The target is a Lactobacillus glycosyltransferase subfamily 4-like N-terminal domain-containing protein, possibly just one domain of it: MKKLLVVAKSLGGGGSEVALIEFLNHLDRSKYDVTLLLLDNDTEYSYRLKKEIKIEYIKFDNNFYRSLASMYALPGKIIKKIKLNKYLPIYNLLAEHSRMPSLPYYDIAIDFYGYGAFTTAFLALNVRARKKAVWLHDERMPWIRNVEQYFGNYDRIFGVSKAIKDTFNDMYPKYKEKSDVFYNVIDVPDLKLKCNTKC

The starting binder is a nanobody, numbered sequentially along its chain rather than by an antibody scheme: QVQLVESGGGLVQAGGSLRLSCAASGFTFDNATTRWYRQAPGKEREWVAAIISFIDYAYYADSVKGRFTISRDNAKNTVYLQMNSLKPEDTAVYYCNVRVFLGKLGSKEYWGQGTQVTVSA

Modelled complex:
Amino acid sequence: MKKLLVVAKSLGGGGSEVALIEFLNHLDRSKYDVTLLLLDNDTEYSYRLKKEIKIEYIKFDNNFYRSLASMYALPGKIIKKIKLNKYLPIYNLLAEHSRMPSLPYYDIAIDFYGYGAFTTAFLALNVRARKKAVWLHDERMPWIRNVEQYFGNYDRIFGVSKAIKDTFNDMYPKYKEKSDVFYNVIDVPDLKLKCNTKC
Amino acid sequence: QVQLVESGGGLVQAGGSLRLSCAASGFTFDNATTRWYRQAPGKEREWVAAIISFIDYAYYADSVKGRFTISRDNAKNTVYLQMNSLKPEDTAVYYCNVRVFLGKLGSKEYWGQGTQVTVSA
Repeated sequence: MKKLLVVAKSLGGGGSEVALIEFLNHLDRSKYDVTLLLLDNDTEYSYRLKKEIKIEYIKFDNNFYRSLASMYALPGKIIKKIKLNKYLPIYNLLAEHSRMPSLPYYDIAIDFYGYGAFTTAFLALNVRARKKAVWLHDERMPWIRNVEQYFGNYDRIFGVSKAIKDTFNDMYPKYKEKSDVFYNVIDVPDLKLKCNTKC
Repeated sequence: QVQLVESGGGLVQAGGSLRLSCAASGFTFDNATTRWYRQAPGKEREWVAAIISFIDYAYYADSVKGRFTISRDNAKNTVYLQMNSLKPEDTAVYYCNVRVFLGKLGSKEYWGQGTQVTVSA
């Protein structure tokens, strides 16, 4: 049985959390021992999971680092202020002060929260996995540059649409050979329209 | 030499079933993403189904969900599209598309020649 880690921000009541739950509910549990690793302990939507899943949380040295990692996952003036530190990217610092709750080896690890948040840095630096992927969900990619230094640590970069994959390839041509489309089940009609314009 | 050969198309009555095959030589499907597309005459090509071997995940267009199943047989180096409860609107040429990931050597994309599926009323 292969060990699969899925990393995300939370199971709170948002659209990205609905997509995550649908992905987890459609996974073949006969092939994968699945762990969901969360940055945030908001699990309001956990009751929507059709099968039991191991839920774990990123551990931080203290609540200051946890709060900073959570704020850095959202757009804001604080993110720009902190990024003026030229010697150490803030995400590397946060990774040094964070850890897995245990030290398992995974066959596959996927960052589902691909909005340019700390989860992308954490999976790259602190997770032991044979294969790593990140899954990009935002067509405009307003914060992708926050995590561009970590794309070398990933074996696959998924976009939820052809448009997202093409935008990523234009921005980061050296990584285009590891990019692919992985449609969100909830957005299948939208993904079909975008595929028809480019297929 | 790399080849993709689709087979299993043909004429079938509405409500019937067909199984399309996409057989590969020169690579294996275990490091690839395989997609089925279809194109009716005078219409745009549309995506039908995919299997992402990175995590063995299969998913479908809404128009075929519940009726079609994509699967992979590593022993035969073949991907299948099982099509059940066929409708006249499923009439099209079906194409197998594969993107193979080769690590440092990059990736390669291959298309099959297509196989005709005709569903009579």

The site has a hydrophobic patch around the target's Phe23, Leu27, Phe158 and Phe182, which meets the nanobody's CDR2. Beside it lies a charged stretch including Arg156, Glu177, Lys178 and Asp180, which meets CDR1 and CDR3. All structures and binding effects here are computed, not measured, and may be mistaken.

Each variant is compared with the parent sequence, the best design so far. Mutations are always in the nanobody, and the residues they touch belong to the target.

The first variant changes phenylalanine 54 to tyrosine and tyrosine 59 to glutamine, both in CDR2. Phe54 rests against Lys131, Ala133, Arg156 and Phe158, while Tyr59 lies on Phe182 and Tyr183 and hydrogen-bonds to the Tyr183 backbone. Predicted binding is greatly reduced, and no reliable pose emerges. Both mutations add polarity, which may suit these packed positions poorly.

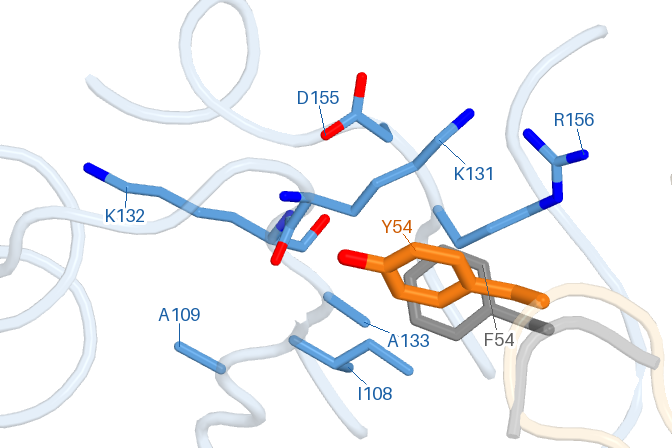
Phenylalanine 54 to tyrosine near the target's Lys131, Ala133 and Arg156, with the old side chain gray, the new one orange and target residues blue. Dashes in these pictures mark polar contacts in a single prediction; the text follows the consensus of the predictions, so the two can differ.

Next come phenylalanine 54 to leucine and isoleucine 55 to leucine. Ile55, beside the Phe54 ring, touches Phe23 and Phe182, and its backbone hydrogen-bonds to Tyr32. The variant ranks far lower, with its placement uncertain. Both replacements are hydrophobic, so shape probably matters as well as oiliness.

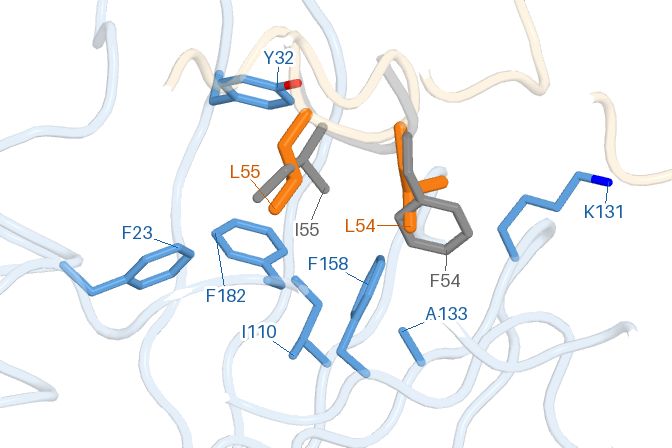
Phenylalanine 54 to leucine and isoleucine 55 to leucine, with the target's Phe23, Phe158 and Phe182.

Phenylalanine 54 to glycine and tyrosine 59 to asparagine replace the rings that contact Phe158 and Tyr183, respectively. Predicted binding falls sharply, and the model cannot settle on a complex. Glycine has no side chain and asparagine is short, so lost packing is a likely cause.

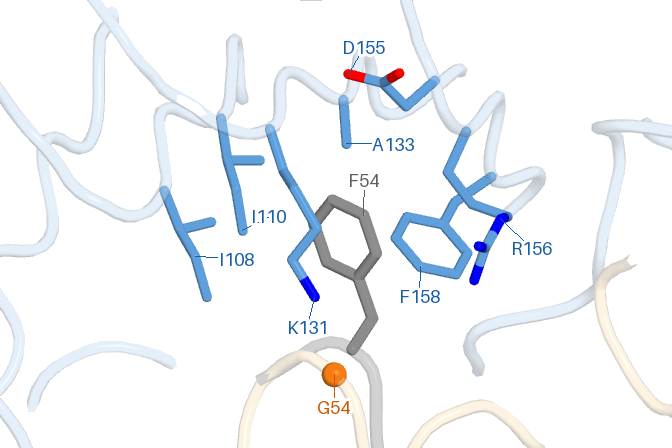
Phenylalanine 54 to glycine, overlaid on the parent's pose near the target's Ala133, Arg156 and Phe158.

Tyrosine 57 to arginine is paired with glycine 106 to aspartate. Tyr57 of CDR2 sits against Phe23, His26, Leu27 and Phe182, while Gly106 of CDR3 only grazes Glu177. This pair ranks much lower and yields no dependable structure. Arginine would bring charge into the hydrophobic patch, and aspartate could repel Glu177.

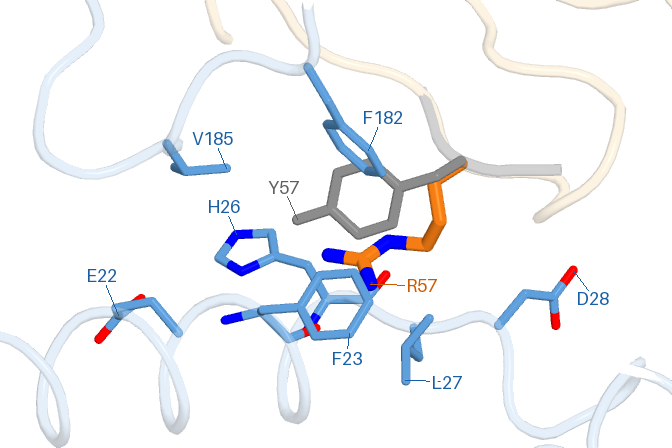
Tyrosine 57 to arginine, overlaid on the parent's pose beside the target's Phe23, His26, Leu27 and Phe182.

Another variant combines phenylalanine 54 to methionine, at the Phe158 contact, with arginine 99 to glycine. Arg99 of CDR3 hydrogen-bonds to the backbone of Lys176 and Ser179, though it lies near the like-charged Lys165. Predicted binding is much reduced, with no clear docking position. Methionine may be a poor substitute for a flat ring, and glycine cannot supply arginine's side-chain hydrogen bonds.

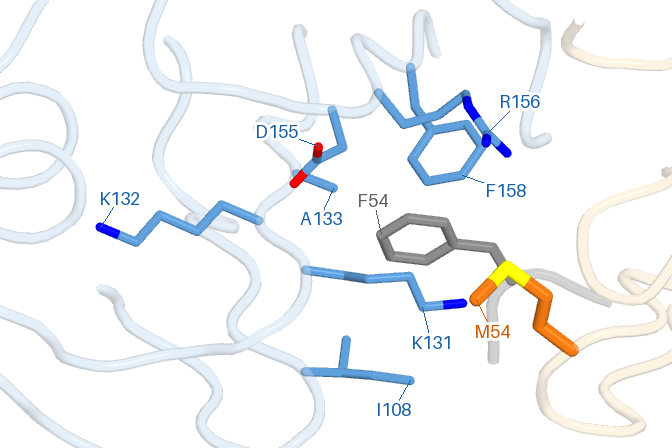
Phenylalanine 54 to methionine, overlaid on the parent's pose near the target's Lys131, Arg156 and Phe158.

Tyrosine 57 to aspartate alters the hydrophobic patch contact, and phenylalanine 101 to leucine alters a CDR3 ring lying against Arg156, Lys178 and Asp180. The result ranks far below the parent sequence, without a trustworthy pose. Burying a carboxylate among nonpolar residues is probably costly, and leucine may cover less surface than the ring.

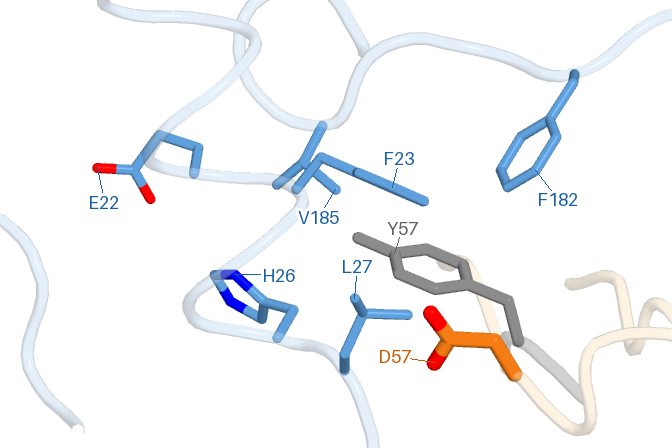
Tyrosine 57 to aspartate, overlaid on the parent's pose among the target's Phe23, Leu27 and Phe182.

Tyrosine 57 to phenylalanine comes with lysine 104 to arginine. Tyr57 occupies the hydrophobic patch, whereas Lys104 of CDR3 has no stable partner. Predicted binding is improved, and this variant becomes the parent sequence. Phe57 keeps the contacts with Phe23, His26, Leu27 and Phe182, and Arg104 makes no lasting contact. Shedding a hydroxyl may suit the nonpolar surroundings, although the two mutations are not separated.

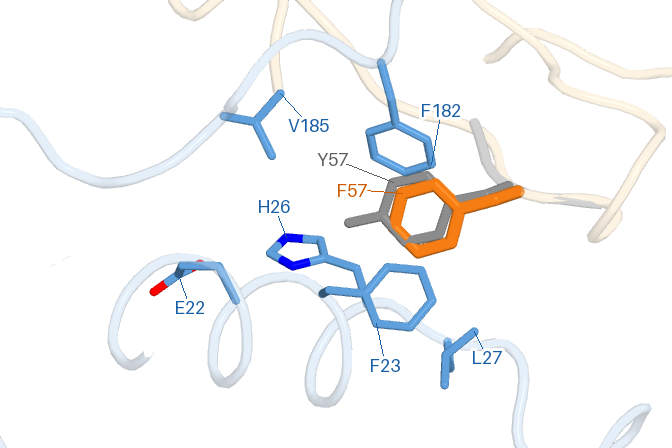
Tyrosine 57 to phenylalanine against the target's Phe23, His26, Leu27 and Phe182.

The next mutations are threonine 33 to asparagine and aspartate 56 to tryptophan. Thr33 of CDR1 hydrogen-bonds to Asp180, and Asp56 of CDR2 forms a salt bridge with Lys31. The variant ranks much lower. Asn33 keeps the hydrogen bond, but Trp56 only brushes Lys31 and Tyr32. The nanobody's Arg99 also loses its bonds to the target backbone. These polar losses plausibly outweigh some extra packing by Phe54 and Arg99.

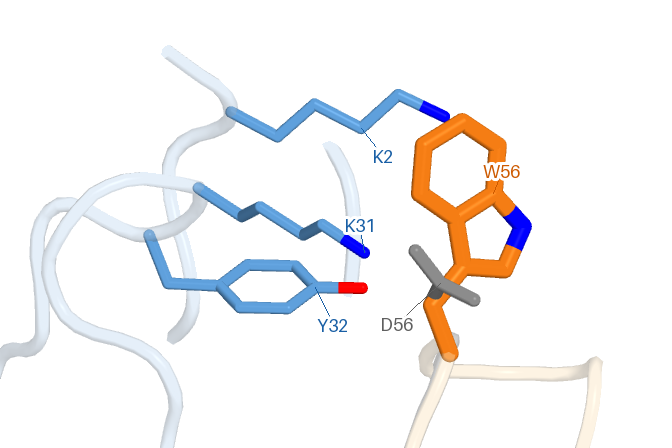
Aspartate 56 to tryptophan beside the target's Lys31 and Tyr32.

Arginine 35 to phenylalanine is tried with serine 107 to aspartate. Arg35 of CDR1 forms a salt bridge with Asp180 and hydrogen-bonds to the Val181 backbone, while Ser107 of CDR3 hydrogen-bonds to Glu177. Predicted binding drops steeply, and the complex is poorly defined. Charge offers an explanation, since one target acid would lose its positive partner and the other would face a negative one.

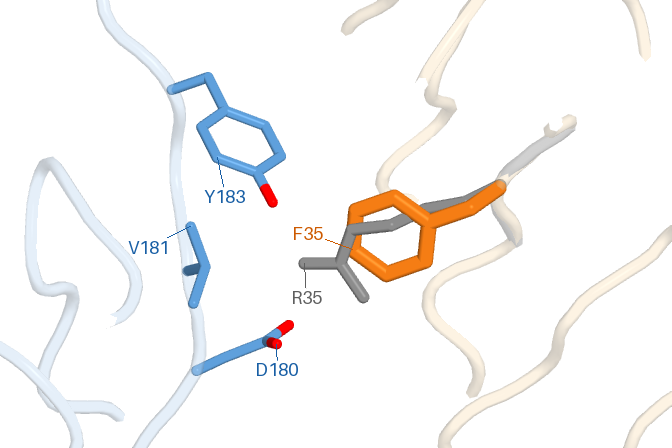
Arginine 35 to phenylalanine, overlaid on the parent's pose near the target's Asp180 and Val181.

Aspartate 56 to serine and phenylalanine 101 to histidine change the partner of Lys31 and the ring against Arg156 and Asp180. Together they rank far lower, giving no credible pose. Serine cannot form the salt bridge, and the smaller, more polar histidine may pack less well.

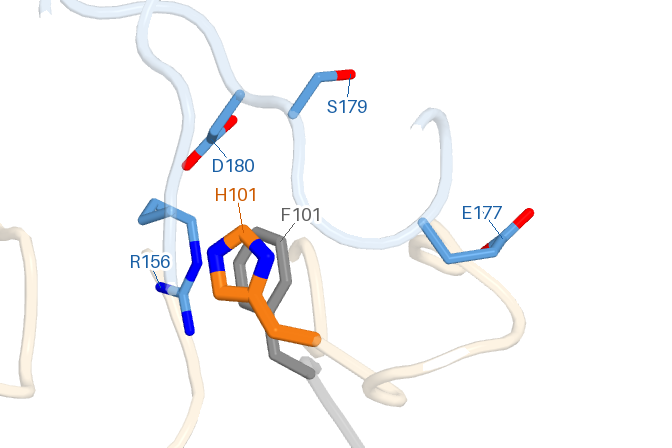
Phenylalanine 101 to histidine, overlaid on the parent's pose near the target's Arg156 and Asp180.

Isoleucine 52 to leucine accompanies phenylalanine 101 to tryptophan. Ile52 of CDR2 touches Phe158 and Phe182, and Phe101 meets Arg156 and Asp180. Predicted binding is essentially unchanged, so the parent sequence stays. Both replacements keep those contacts, suggesting some tolerance for similar side chains. Trp101 adds a hydrogen bond to the Glu177 backbone, and the nanobody's Tyr37 and Arg99 gain polar contacts, without evident net benefit.

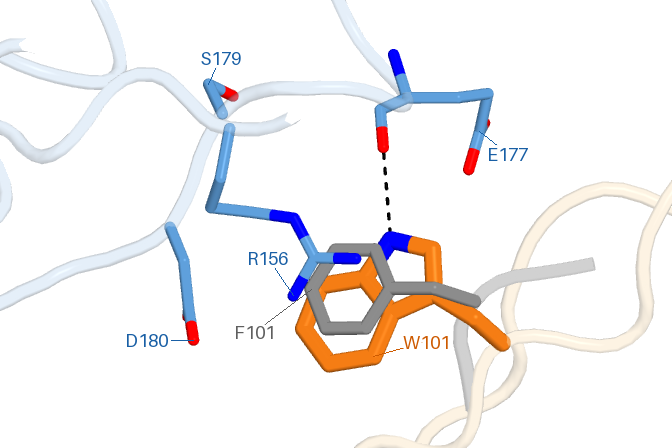
Phenylalanine 101 to tryptophan among the target's Arg156, Glu177 and Asp180.

Isoleucine 55 to methionine and phenylalanine 57 to threonine both fall in the hydrophobic patch. Ile55 now contacts Leu4, Phe23 and Ile108, and Phe57 covers Phe23, His26, Leu27 and Phe182. The variant ranks much lower and cannot be placed reliably. Threonine is probably too small and polar to replace the ring, and flexible methionine may fit less snugly.

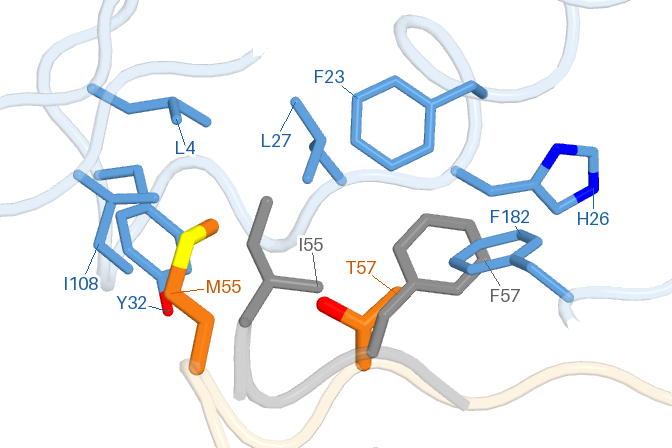
Isoleucine 55 to methionine and phenylalanine 57 to threonine, overlaid on the parent's pose near the target's Leu4, Phe23 and Phe182.

Leucine 105 to threonine and lysine 108 to tyrosine change CDR3 residues with no persistent target contact. This variant ranks higher and takes over as the parent sequence. Thr105 just reaches Glu177, and Tyr108 still has no stable partner. Elsewhere in the nanobody, Arg104 now hydrogen-bonds to the backbone of the target's Gly152 and Asn153, and Phe54 gains contact with the target's Ile108. The benefit may be indirect, perhaps through loop shape.

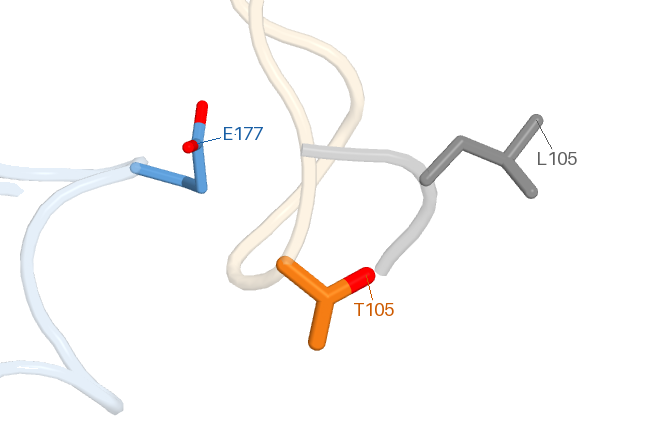
Leucine 105 to threonine near the target's Glu177, with the earlier binder overlaid on the new pose.

Tyrosine 59 to phenylalanine is combined with phenylalanine 101 to tryptophan. Tyr59 hydrogen-bonds to the Tyr183 backbone, and Phe101 lies on Arg156, Lys178 and Asp180. Predicted binding is greatly reduced. The pose changes: Phe59 loses the hydrogen bond and moves onto Phe23, His26, Leu27, Phe182 and Val185, while Trp101 meets Glu177 and Asp180. Since Trp101 was tolerated in an earlier background, the missing hydroxyl at 59 is the likelier cause.

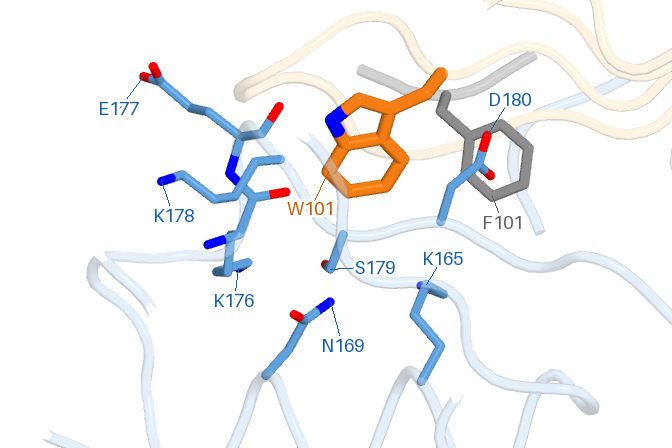
Phenylalanine 101 to tryptophan near the target's Glu177 and Asp180, with the earlier binder overlaid on the new pose.

Threonine 33 to tyrosine and tyrosine 59 to tryptophan enlarge the hydrogen-bond partners of Asp180 and Tyr183. The pair ranks far lower. Tyr33 lies against Phe158 and Asp180 and bonds to the Val181 backbone, a contact the nanobody's Arg35 loses. Trp59 keeps the Tyr183 backbone bond and touches Phe182 and Val185, but the nanobody's Ile52 leaves Phe182. The added bulk may displace useful neighbors, despite new contacts from Asp56 and Arg99.

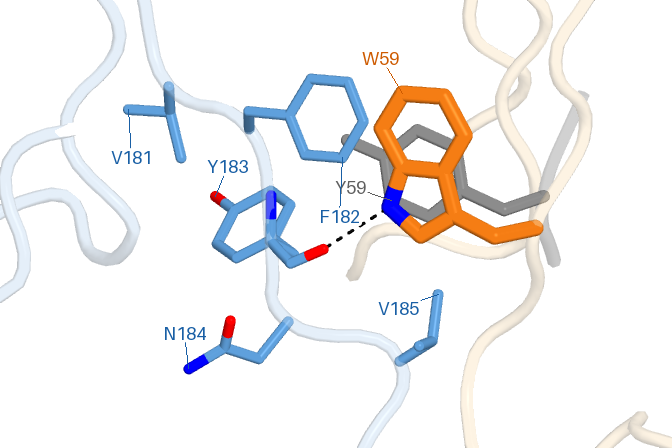
Tyrosine 59 to tryptophan beside the target's Phe182, Tyr183 and Val185.

Arginine 104 to lysine and threonine 105 to leucine restore two starting residues. Arg104 bonds to the Gly152 and Asn153 backbone and forms a salt bridge with Asp155, while Thr105 skims Glu177. Predicted binding is about the same, and the parent sequence is retained. Neither Lys104 nor Leu105 holds a contact, so Arg104's interactions apparently add little. This hints that the earlier gains owe more to Phe57 and Tyr108, although the contacts do not explain a role for Tyr108.

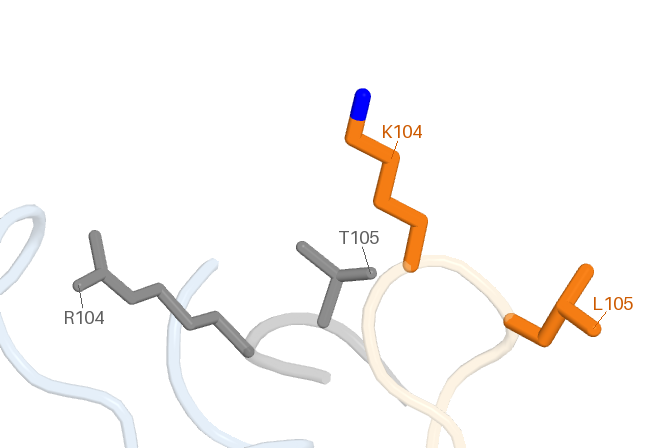
Arginine 104 to lysine and threonine 105 to leucine, with the earlier binder overlaid on the new pose and no target residue close enough to draw.

Threonine 33 to phenylalanine and arginine 99 to methionine replace residues that hydrogen-bond to Asp180 and to the backbone of Lys176 and Ser179. The variant ranks much lower, with no convincing pose. Nonpolar side chains would leave these partners unsatisfied, probably costing more than is gained by removing the like charge near Lys165.

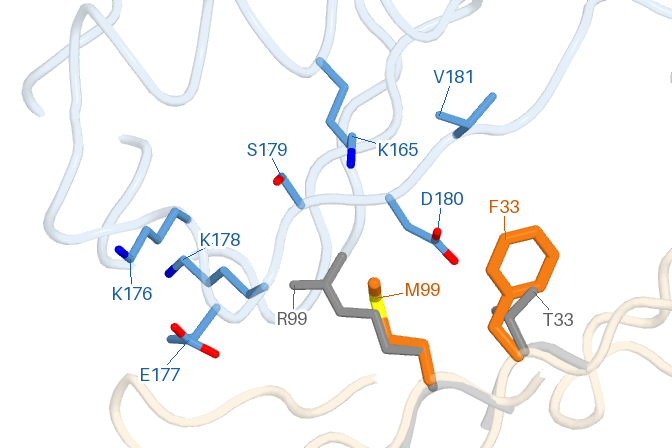
Arginine 99 to methionine and threonine 33 to phenylalanine, overlaid on the parent's pose near the target's Lys176, Ser179 and Asp180.

Asparagine 31 to aspartate is paired with glycine 106 to serine. Asn31 of CDR1 has no regular partner, and Gly106 lightly touches Glu177. Predicted binding is improved, and both mutations are kept. Asp31 forms a salt bridge with Arg156, while Ser106 remains marginal. The nanobody's Phe101 gains contact with Glu177, and Phe54 loses its contact with the target's Ile108. The new charge pair is a plausible reason, though it is not tested alone.

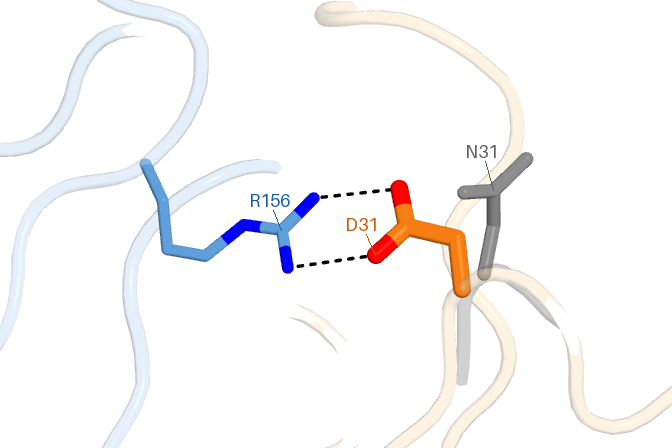
Asparagine 31 to aspartate beside the target's Arg156.

This variant is the best overall, ranking far above the start with a confidently predicted interface. It carries Asp31, Phe57, Arg104, Thr105, Ser106 and Tyr108: QVQLVESGGGLVQAGGSLRLSCAASGFTFDDATTRWYRQAPGKEREWVAAIISFIDFAYYADSVKGRFTISRDNAKNTVYLQMNSLKPEDTAVYYCNVRVFLGRTSSYEYWGQGTQVTVSA

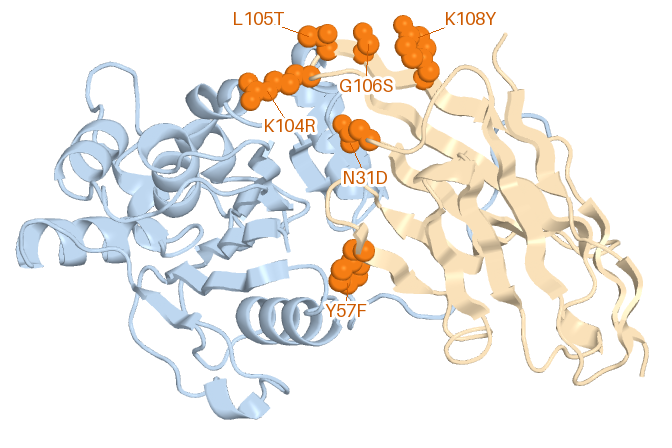
The final complex, with the target pale blue, the nanobody pale orange and side chains that differ from the start as orange spheres.

For this target, the predictions favor a closely fitted hydrophobic CDR2 surrounded by matched polar contacts, though paired mutations leave individual contributions uncertain. On the nanobody, that means phenylalanine at 54 and 57, isoleucine at 55, isoleucine or leucine at 52, and tyrosine at 59 to reach the target's Tyr183 backbone. Position 101 suits a large aromatic ring. Thr33 and Arg35 pair with the target's Asp180, Ser107 with Glu177, and Arg99 with the backbone of Lys176 and Ser179. Aspartates at 31 and 56 complement the target's Arg156 and Lys31.

The predictions disfavor charged or small polar residues at 57, replacement of the rings at 54 and 59, bulky residues at 33, added acids near the target's Glu177, and removal of Arg35, Asp56 or Arg99. The computed gains come from variants that preserve this core while making a subtle ring change or adjusting loop residues at its edge.